# Shaping a minibinder against an HTH crp-type protein

The target was an HTH crp-type domain-containing protein from Candidatus Amesbacteria.

Target sequence: MVTNKTSSDRLIKLFATAYPLTFSKNETIIRADDTPQGVYYLAKGFVKMNSQLFDGREITLNIFRPGSYFPMMWAISDLPNVYNFQAMTSVELRRISQADFLEFVKSHPNDLLEISRRILVGVNGLLFNINHILSGDSYHRMIAAIMMLAKRFGEKDAKGKTYIAIPLTHQDLANVAAITRETASVNLKKLESRGLISQKSHFFTISDIKLLETESNIENPELPALSAL

Starting minibinder: DISELIDAAFAALDDPDRAEPAEREIERLTGGDPEIAERFRRLLREAIDANDRGDEDKRDEALLELIRQLFRELKD

Structure prediction before any mutation:
Amino acid sequence: MVTNKTSSDRLIKLFATAYPLTFSKNETIIRADDTPQGVYYLAKGFVKMNSQLFDGREITLNIFRPGSYFPMMWAISDLPNVYNFQAMTSVELRRISQADFLEFVKSHPNDLLEISRRILVGVNGLLFNINHILSGDSYHRMIAAIMMLAKRFGEKDAKGKTYIAIPLTHQDLANVAAITRETASVNLKKLESRGLISQKSHFFTISDIKLLETESNIENPELPALSAL
Amino acid sequence: DISELIDAAFAALDDPDRAEPAEREIERLTGGDPEIAERFRRLLREAIDANDRGDEDKRDEALLELIRQLFRELKD
């Protein structure tokens, strides 16, 4: 897929004049059911978008990396925000008004196209996770979550070992897999004892993603995140 | 090779007296480029220092940056 670097530069410059905002790990940036104060650009750190299920479990619907913009559903469609946006690490943000953001993208359709592409990549990951949440047991939900995170944030060395380049707690993984933290810890220990993953500090490594795919019973390697239908 | 540096960095967190293998891998992988080598050494020291004082957030920040820079600069 071809990206337009000039288009990306224009949008970054729009936010560059905004006052920098910082948040510490676990701080809430946008509360569910509140009107957002504007459109945010993520300059440093990681932000999770969460929803709370009726049974009290919290699920993570998306994770934003540096260079991301949120909340796009409210910003573009004016739909009320029903999600919590919370810092996963210390973060640096820039914020502009919704009106200024909309004025910019209306006059710069290539930037709007790039934003739309990024939203659709996020939707695609969510659709994969929904299939496993609805049909898989907790062990297979954990594997699907790890594979999705590896696809989005993974760095692969020459030996095929994949380093998930985002710090993740067991609670973070539980929220992505839509299971309890206690169940996530049990399943992570099982995966580790089988040599499929390892953990140091808050960083996870997959020894061979093909072996992990086999453990999940996913048969299509070109679309591991999507083939879980 | 990158995996050896990453493994050595994690070992240095467990035992700071074992930072020498990570230092050797930095020198080997950077090919003697002093600016790149010094940047990696700084990130490693930051991670070790933060871990020693129990600052998990700063440790994770330094480790993340080390991993990202290794793959950006030295991809095998």

All structures and binding effects described here were predicted by computation, and none was measured in a laboratory.

## The faces of helices 1 and 4

Step 1 made two substitutions in the starting binder, L13I in helix 1 and E61R in helix 4. L13 had only grazed the target's S201, while E61 had hydrogen-bonded to the target's S90. The variant was thought to leave the binder far less able to bind the target. No reliable bound structure emerged. Reversing the charge at 61 could have been disruptive, as could putting a beta-branched residue in a helix, but the two effects could not be separated.

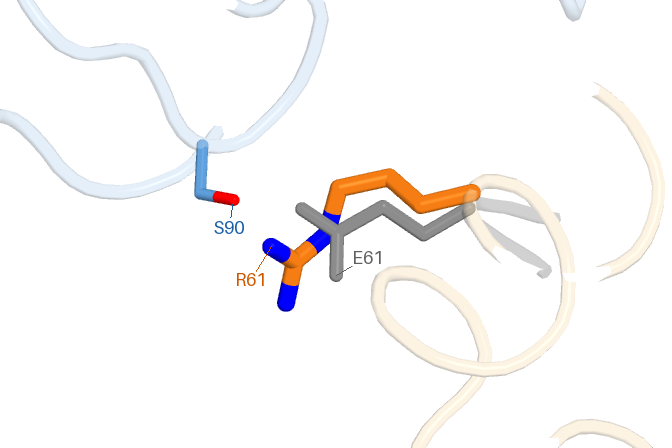
E61R beside the target's S90, with the old side chain in gray, the new one in orange and target residues in blue. In every panel, a dashed line is a polar contact in that particular model; the text counts only contacts that most of the models share.

Step 2 was I6F, in helix 1, where the isoleucine had packed against the target's Y163. The binder with I6F was predicted to underperform the running best, still the starting design, by a wide margin. The complex could not be modelled with confidence. Two aromatic rings can pack well together, but this spot may have suited a more compact side chain.

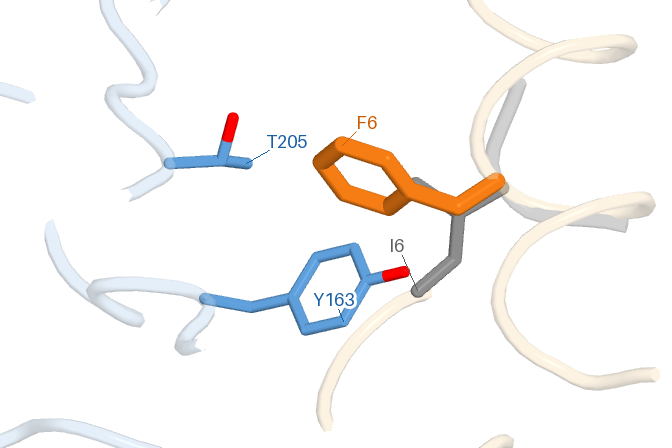
I6F with the target's Y163 and T205.

Step 3 combined E4M in helix 1 with L63F in helix 4. E4 had made no lasting target contact, and L63 had rested on the target's F203. The pair gave what was likely a much poorer binder than the running best, with no dependable placement on the target. The larger ring may have crowded F203, although E4M could also have contributed.

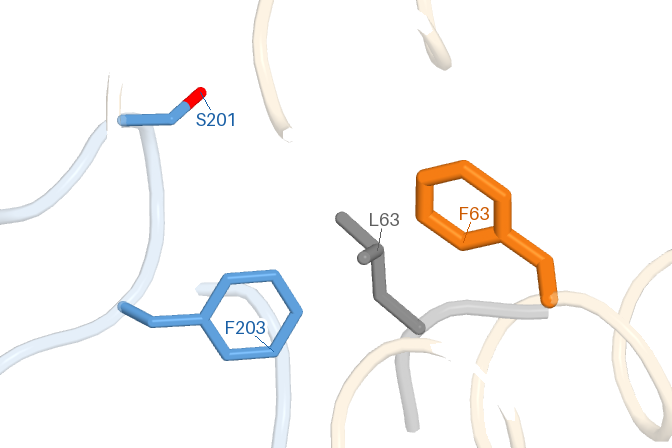
L63F with the target's S201 and F203.

Step 4 was D60N, in helix 4. The aspartate had packed against the target's P167, H202 and F203 and hydrogen-bonded to H202. The variant was expected to be far less able to bind, and its position on the target was uncertain. Asparagine is nearly the same size as aspartate but is neutral and swaps an acceptor oxygen for a donor group, so the carboxylate itself probably mattered.

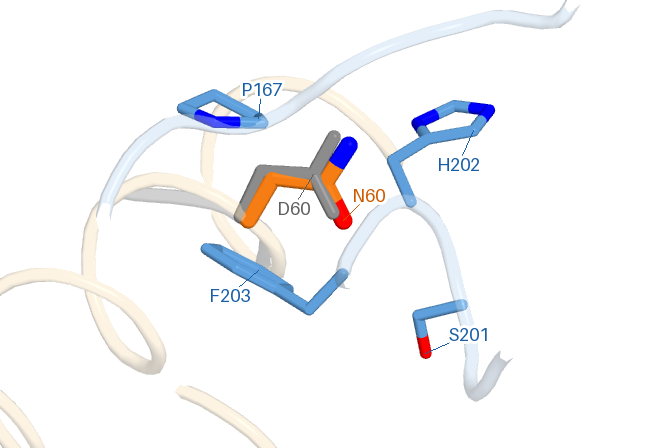
D60N, overlaid on the earlier design's pose, with the target's P167, S201, H202 and F203.

## Toward the ends of the binder's helices

Step 5 was F71L, late in helix 4. The phenylalanine had lain across the target's strand residues E155, K156, D157 and Y163. The binder with F71L fell far short of the running best in the prediction, and no trustworthy complex was found. Leucine preserved hydrophobicity, which suggested that this surface also needed the breadth of a flat ring.

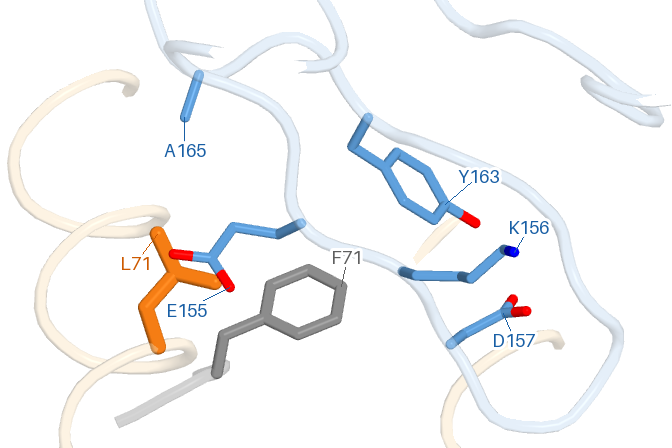
F71L, overlaid on the earlier design's pose, with the target's E155, K156, D157, Y163 and A165.

Step 6 paired I6A with L63Y, replacing the binder residues that had packed on the target's Y163 and F203, respectively. The result was likely a much poorer binder than the running best, without a well-defined binding mode. Alanine may have been too short to reach Y163, or tyrosine too bulky beside F203, or both.

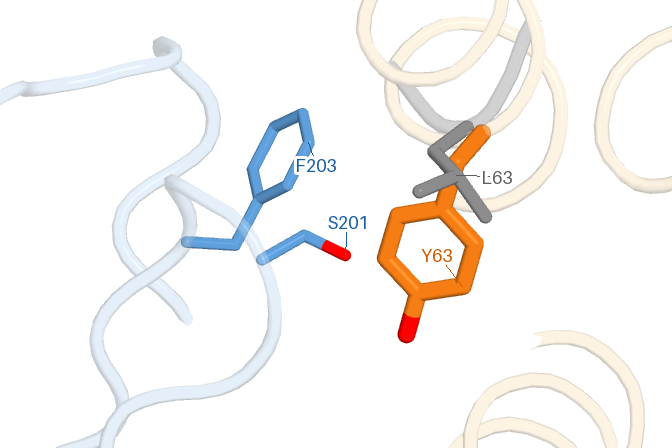
L63Y, overlaid on the earlier design's pose, with the target's S201 and F203.

Step 7 was F71K, again replacing the ring that covered the target's E155 to D157 and Y163. This variant was thought to be far less able to bind, and it could not be placed reliably. A lysine near two acidic residues might seem attractive, but a flexible, charged chain was probably a poor substitute for broad nonpolar packing.

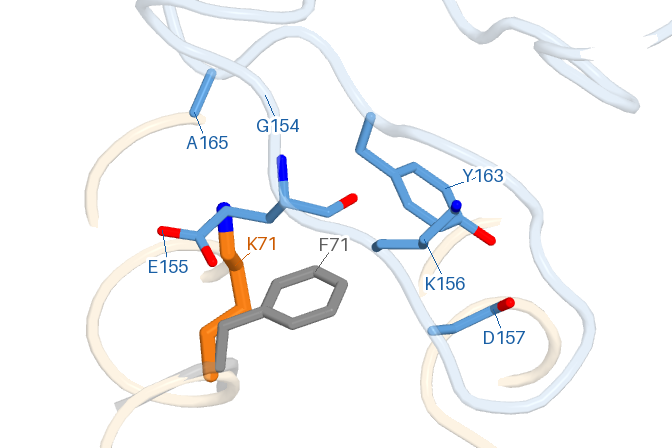
F71K, overlaid on the earlier design's pose, with the target's G154 to D157, Y163 and A165.

Step 8 joined L13E in helix 1 with E56M in helix 4. L13 had brushed the target's S201, and E56 its H202. The double variant was predicted to underperform the running best badly, and gave no credible bound structure. Such light contacts did not explain the loss. A charge at 13 might have disturbed the binder's own packing, but neither substitution was tested alone.

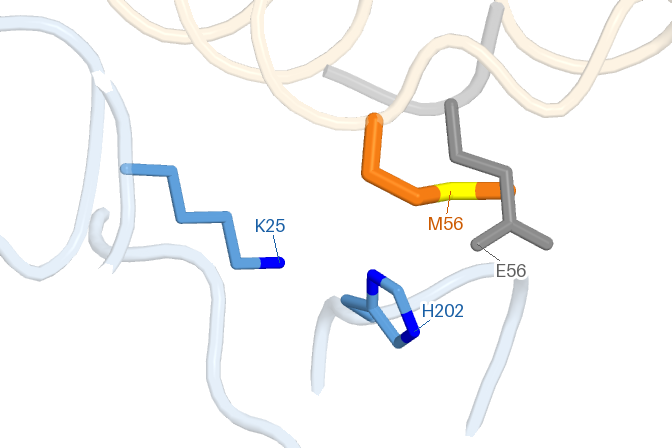
E56M, overlaid on the earlier design's pose, with the target's K25 and H202.

## The middle of helix 4

Step 9 was L64A. The leucine had packed against the target's F46, A165 and F203. L64A gave what was likely a better binder than the running best, and it was carried forward. The alanine packed only on F203, and elsewhere the binder's D7 lost its salt bridge to the target's K161. The contacts therefore did not account for the gain. Possibly the small, helix-favoring residue let the helix settle more comfortably against the target.

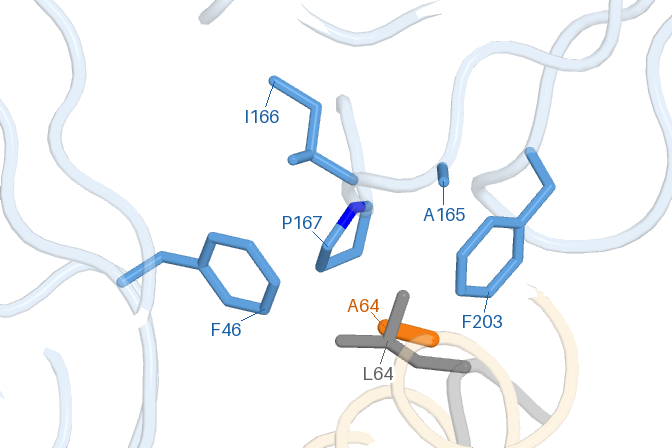
L64A with the target's F46, A165, I166, P167 and F203.

## Around the target's Y163 and H202

Step 10 added I6F and E56D to the L64A design. I6 had packed on the target's Y163, and E56 had just reached its H202. The variant was expected to be far less able to bind. F6 still met Y163, while D56 had no stable contact. The binder also gained a salt bridge from D7 to the target's K200, and packing from F10 and a hydrogen bond from R59 to the target's S201. These additions may have reflected a shifted fit, and step 2 made I6F the likelier cause.

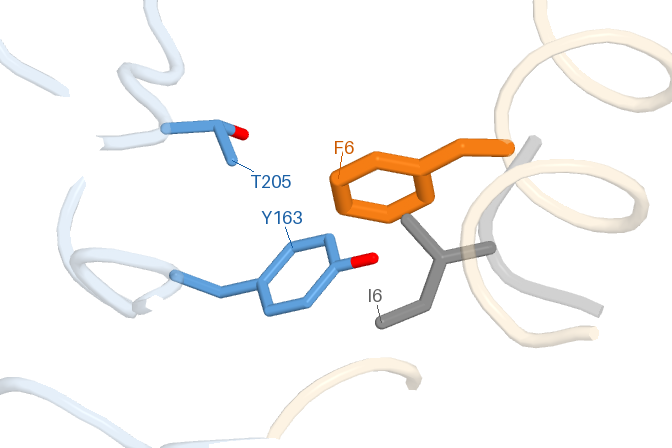
I6F with the target's Y163 and T205.

Step 11 combined D1E with F71L. In the running best, the N-terminal D1 formed a salt bridge with the target's K159, and F71 covered its E155, K156, D157 and Y163. The binder with both substitutions was predicted to trail the running best by a long way. E1 made no steady contact, and L71 kept E155 and Y163 but lost K156 and D157. Together with step 5, that shrunken footprint pointed to F71L as the probable cause.

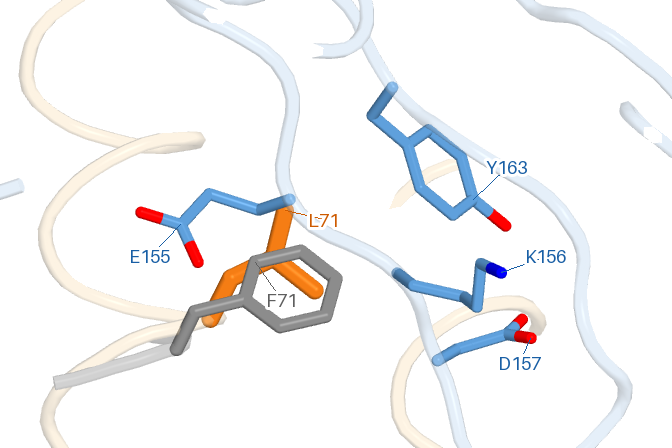
F71L with the target's E155, K156, D157 and Y163.

Step 12 was F71H, replacing the same phenylalanine over the target's E155 to D157 and Y163. It was likely a much poorer binder than the running best. The histidine packed on and hydrogen-bonded to E155 but lost the other partners. Elsewhere, the binder's S3 touched the target's D157, its I67 touched E155, and its R68 came near the target's like-charged R65. A smaller, polar ring apparently could not replace phenylalanine's coverage, even with a hydrogen bond.

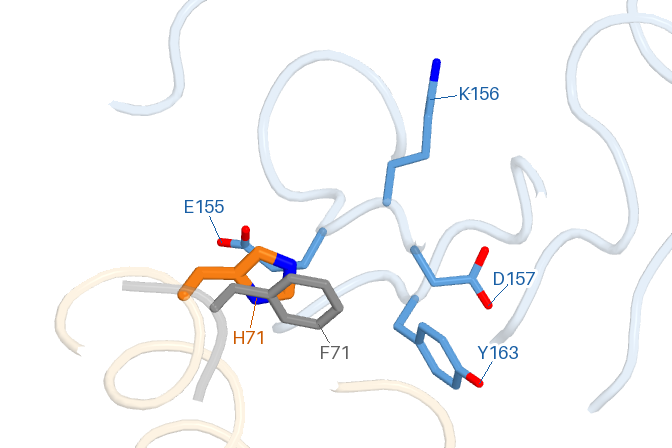
F71H with the target's E155, K156, D157 and Y163.

Step 13 was D60E, at the aspartate that sat against the target's P167, H202 and F203. The variant was thought to leave the binder far less able to bind. Glutamate kept all this packing and the hydrogen bond to H202, so the contacts offered no explanation. Read alongside D60N, the result suggested that both the charge and the short reach of aspartate mattered.

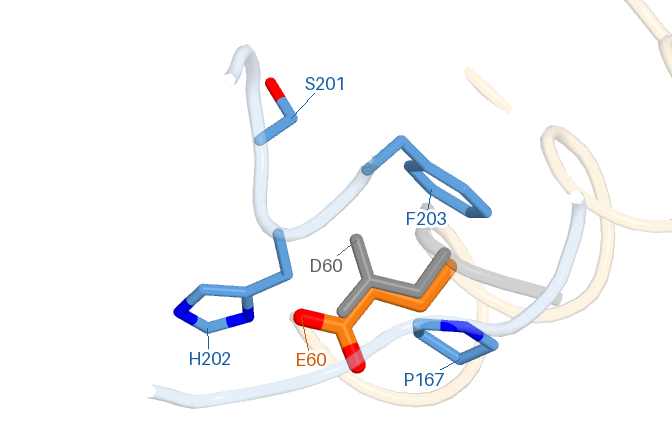
D60E with the target's P167, S201, H202 and F203.

Step 14 was D1N, at the binder residue that formed a salt bridge with the target's K159. The binder with D1N was predicted to roughly match the running best, which was retained. Asparagine made no persistent contact. A salt bridge at an exposed, mobile chain end competes with water and probably contributed little.

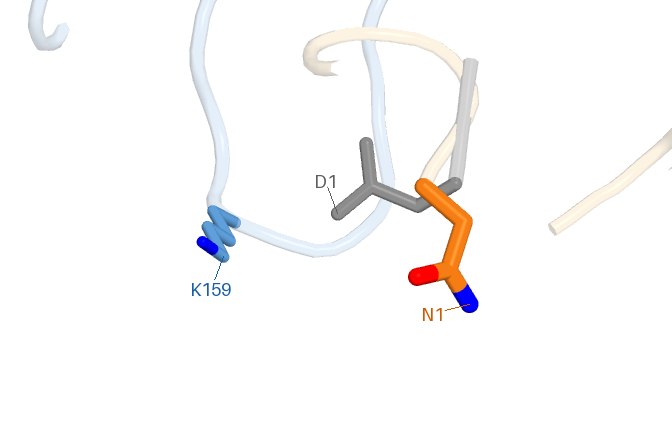
D1N with the target's K159.

## The edge of the interface along helix 4

Step 15 made E61L and R68Q, both in helix 4. E61 had hydrogen-bonded to the target's S90, and R68 had had no steady partner. The pair gave what was likely a better binder than the running best, and both joined L64A. L61 packed on the target's F46 and T89, while Q68 made no lasting contact. The binder's D57 gave up its salt bridge to the target's K25, packed on T89, and hydrogen-bonded to the side chain and backbone of S90. Leucine plausibly covered a nonpolar patch while D57 took over the polar role, but a contribution from R68Q could not be excluded.

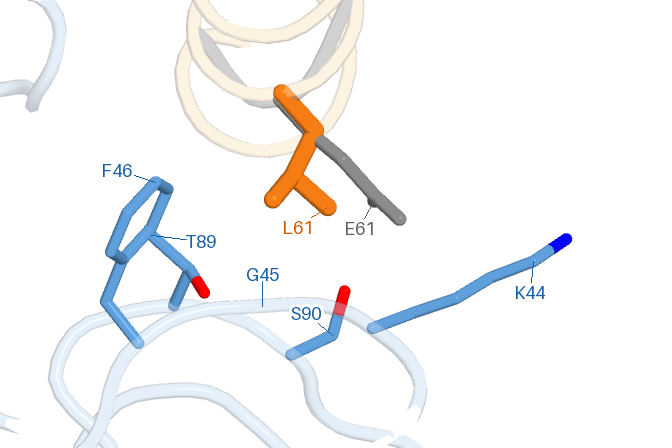
E61L with the target's K44, G45, F46, T89 and S90.

Step 16 was L61F, replacing the leucine that now lay on the target's F46 and T89. The variant was expected to be less able to bind. The ring packed on the target's K44 and G45 instead. The binder's D57 traded packing on the target's S90 for packing on K25, and its Q68 hydrogen-bonded to the backbone of the target's A165. Phenylalanine seemed too large for the place leucine had filled.

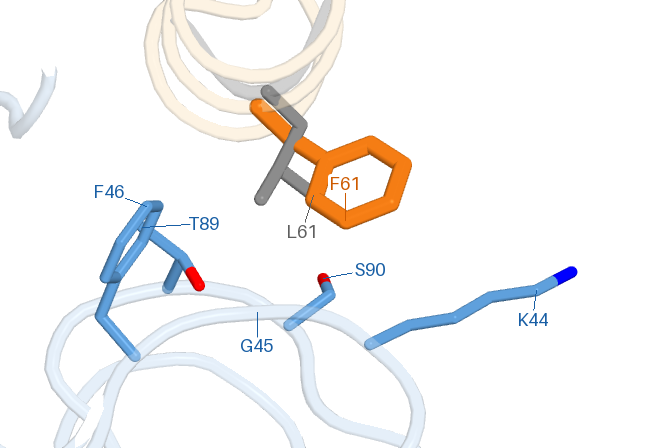
L61F with the target's K44, G45, F46, T89 and S90.

Step 17 was E56D alone, at the binder residue that skimmed the target's H202. The binder with E56D about matched the running best in the prediction, and the substitution was not kept. Aspartate touched H202 just as lightly, so side-chain length seemed unimportant here. This further implicated I6F in step 10, although the background had since changed.

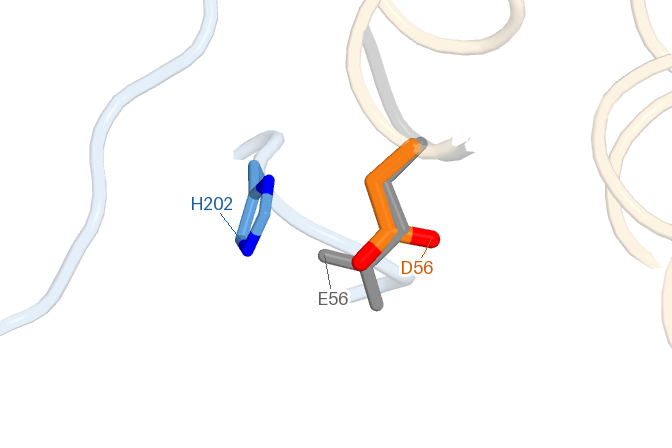
E56D with the target's H202.

Step 18 combined R59H and L61N in helix 4. R59 had lightly touched the target's S201 and H202, and L61 had packed on its F46 and T89. The result was likely a poorer binder than the running best. H59 packed on and hydrogen-bonded to S201, and N61 hydrogen-bonded to T89 and S90 but left F46. The binder's F10 and D60 both lost their packing on the target's F203. The new hydrogen bonds apparently did not repay the lost packing, though neither substitution could be singled out.

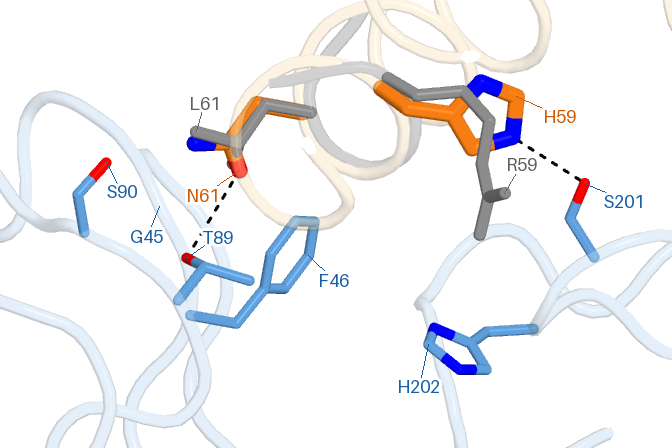
L61N and R59H with the target's G45, F46, T89, S90, S201 and H202.

## What this target wants from a binder

The best design overall came from step 15 and carried E61L, L64A and R68Q. It was predicted to bind far better than the starting design, with a confidently modelled interface.

Final sequence: DISELIDAAFAALDDPDRAEPAEREIERLTGGDPEIAERFRRLLREAIDANDRGDEDKRDLALAELIQQLFRELKD

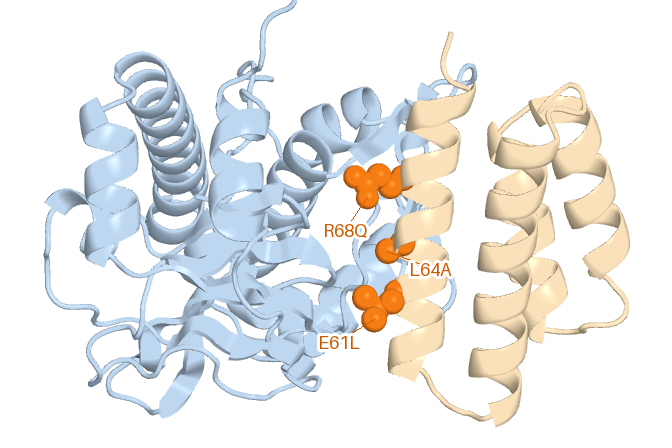
The whole final complex, with the target in pale blue, the binder in pale orange and the side chains that differ from the start as orange spheres.

The predictions favored a closely fitted, largely nonpolar face around the target's F203, formed by the binder's F10, L63, A64 and I67 with D60 alongside. They preferred alanine to leucine at binder position 64. At 61 they favored leucine, a medium-sized hydrophobic residue that reached the target's F46 and T89, with the binder's D57 nearby to hydrogen-bond to the target's S90.

The clearest preferences were for phenylalanine at binder position 71, spread over the target's E155 to D157 and Y163, and for aspartate at 60, hydrogen-bonded to the target's H202. Isoleucine at 6 suited the packing on Y163. The binder's edge was more forgiving, tolerating asparagine at 1 and aspartate at 56.

The predictions argued against phenylalanine at binder positions 6 and 61, against smaller or polar residues at 71, and against even close relatives of aspartate at 60. Aromatics at 63, changes at 13, and arginine or asparagine at 61 also fared poorly, but only in combination with other substitutions. Overall, the predictions favored side chains of the right size and shape over the simple addition of contacts.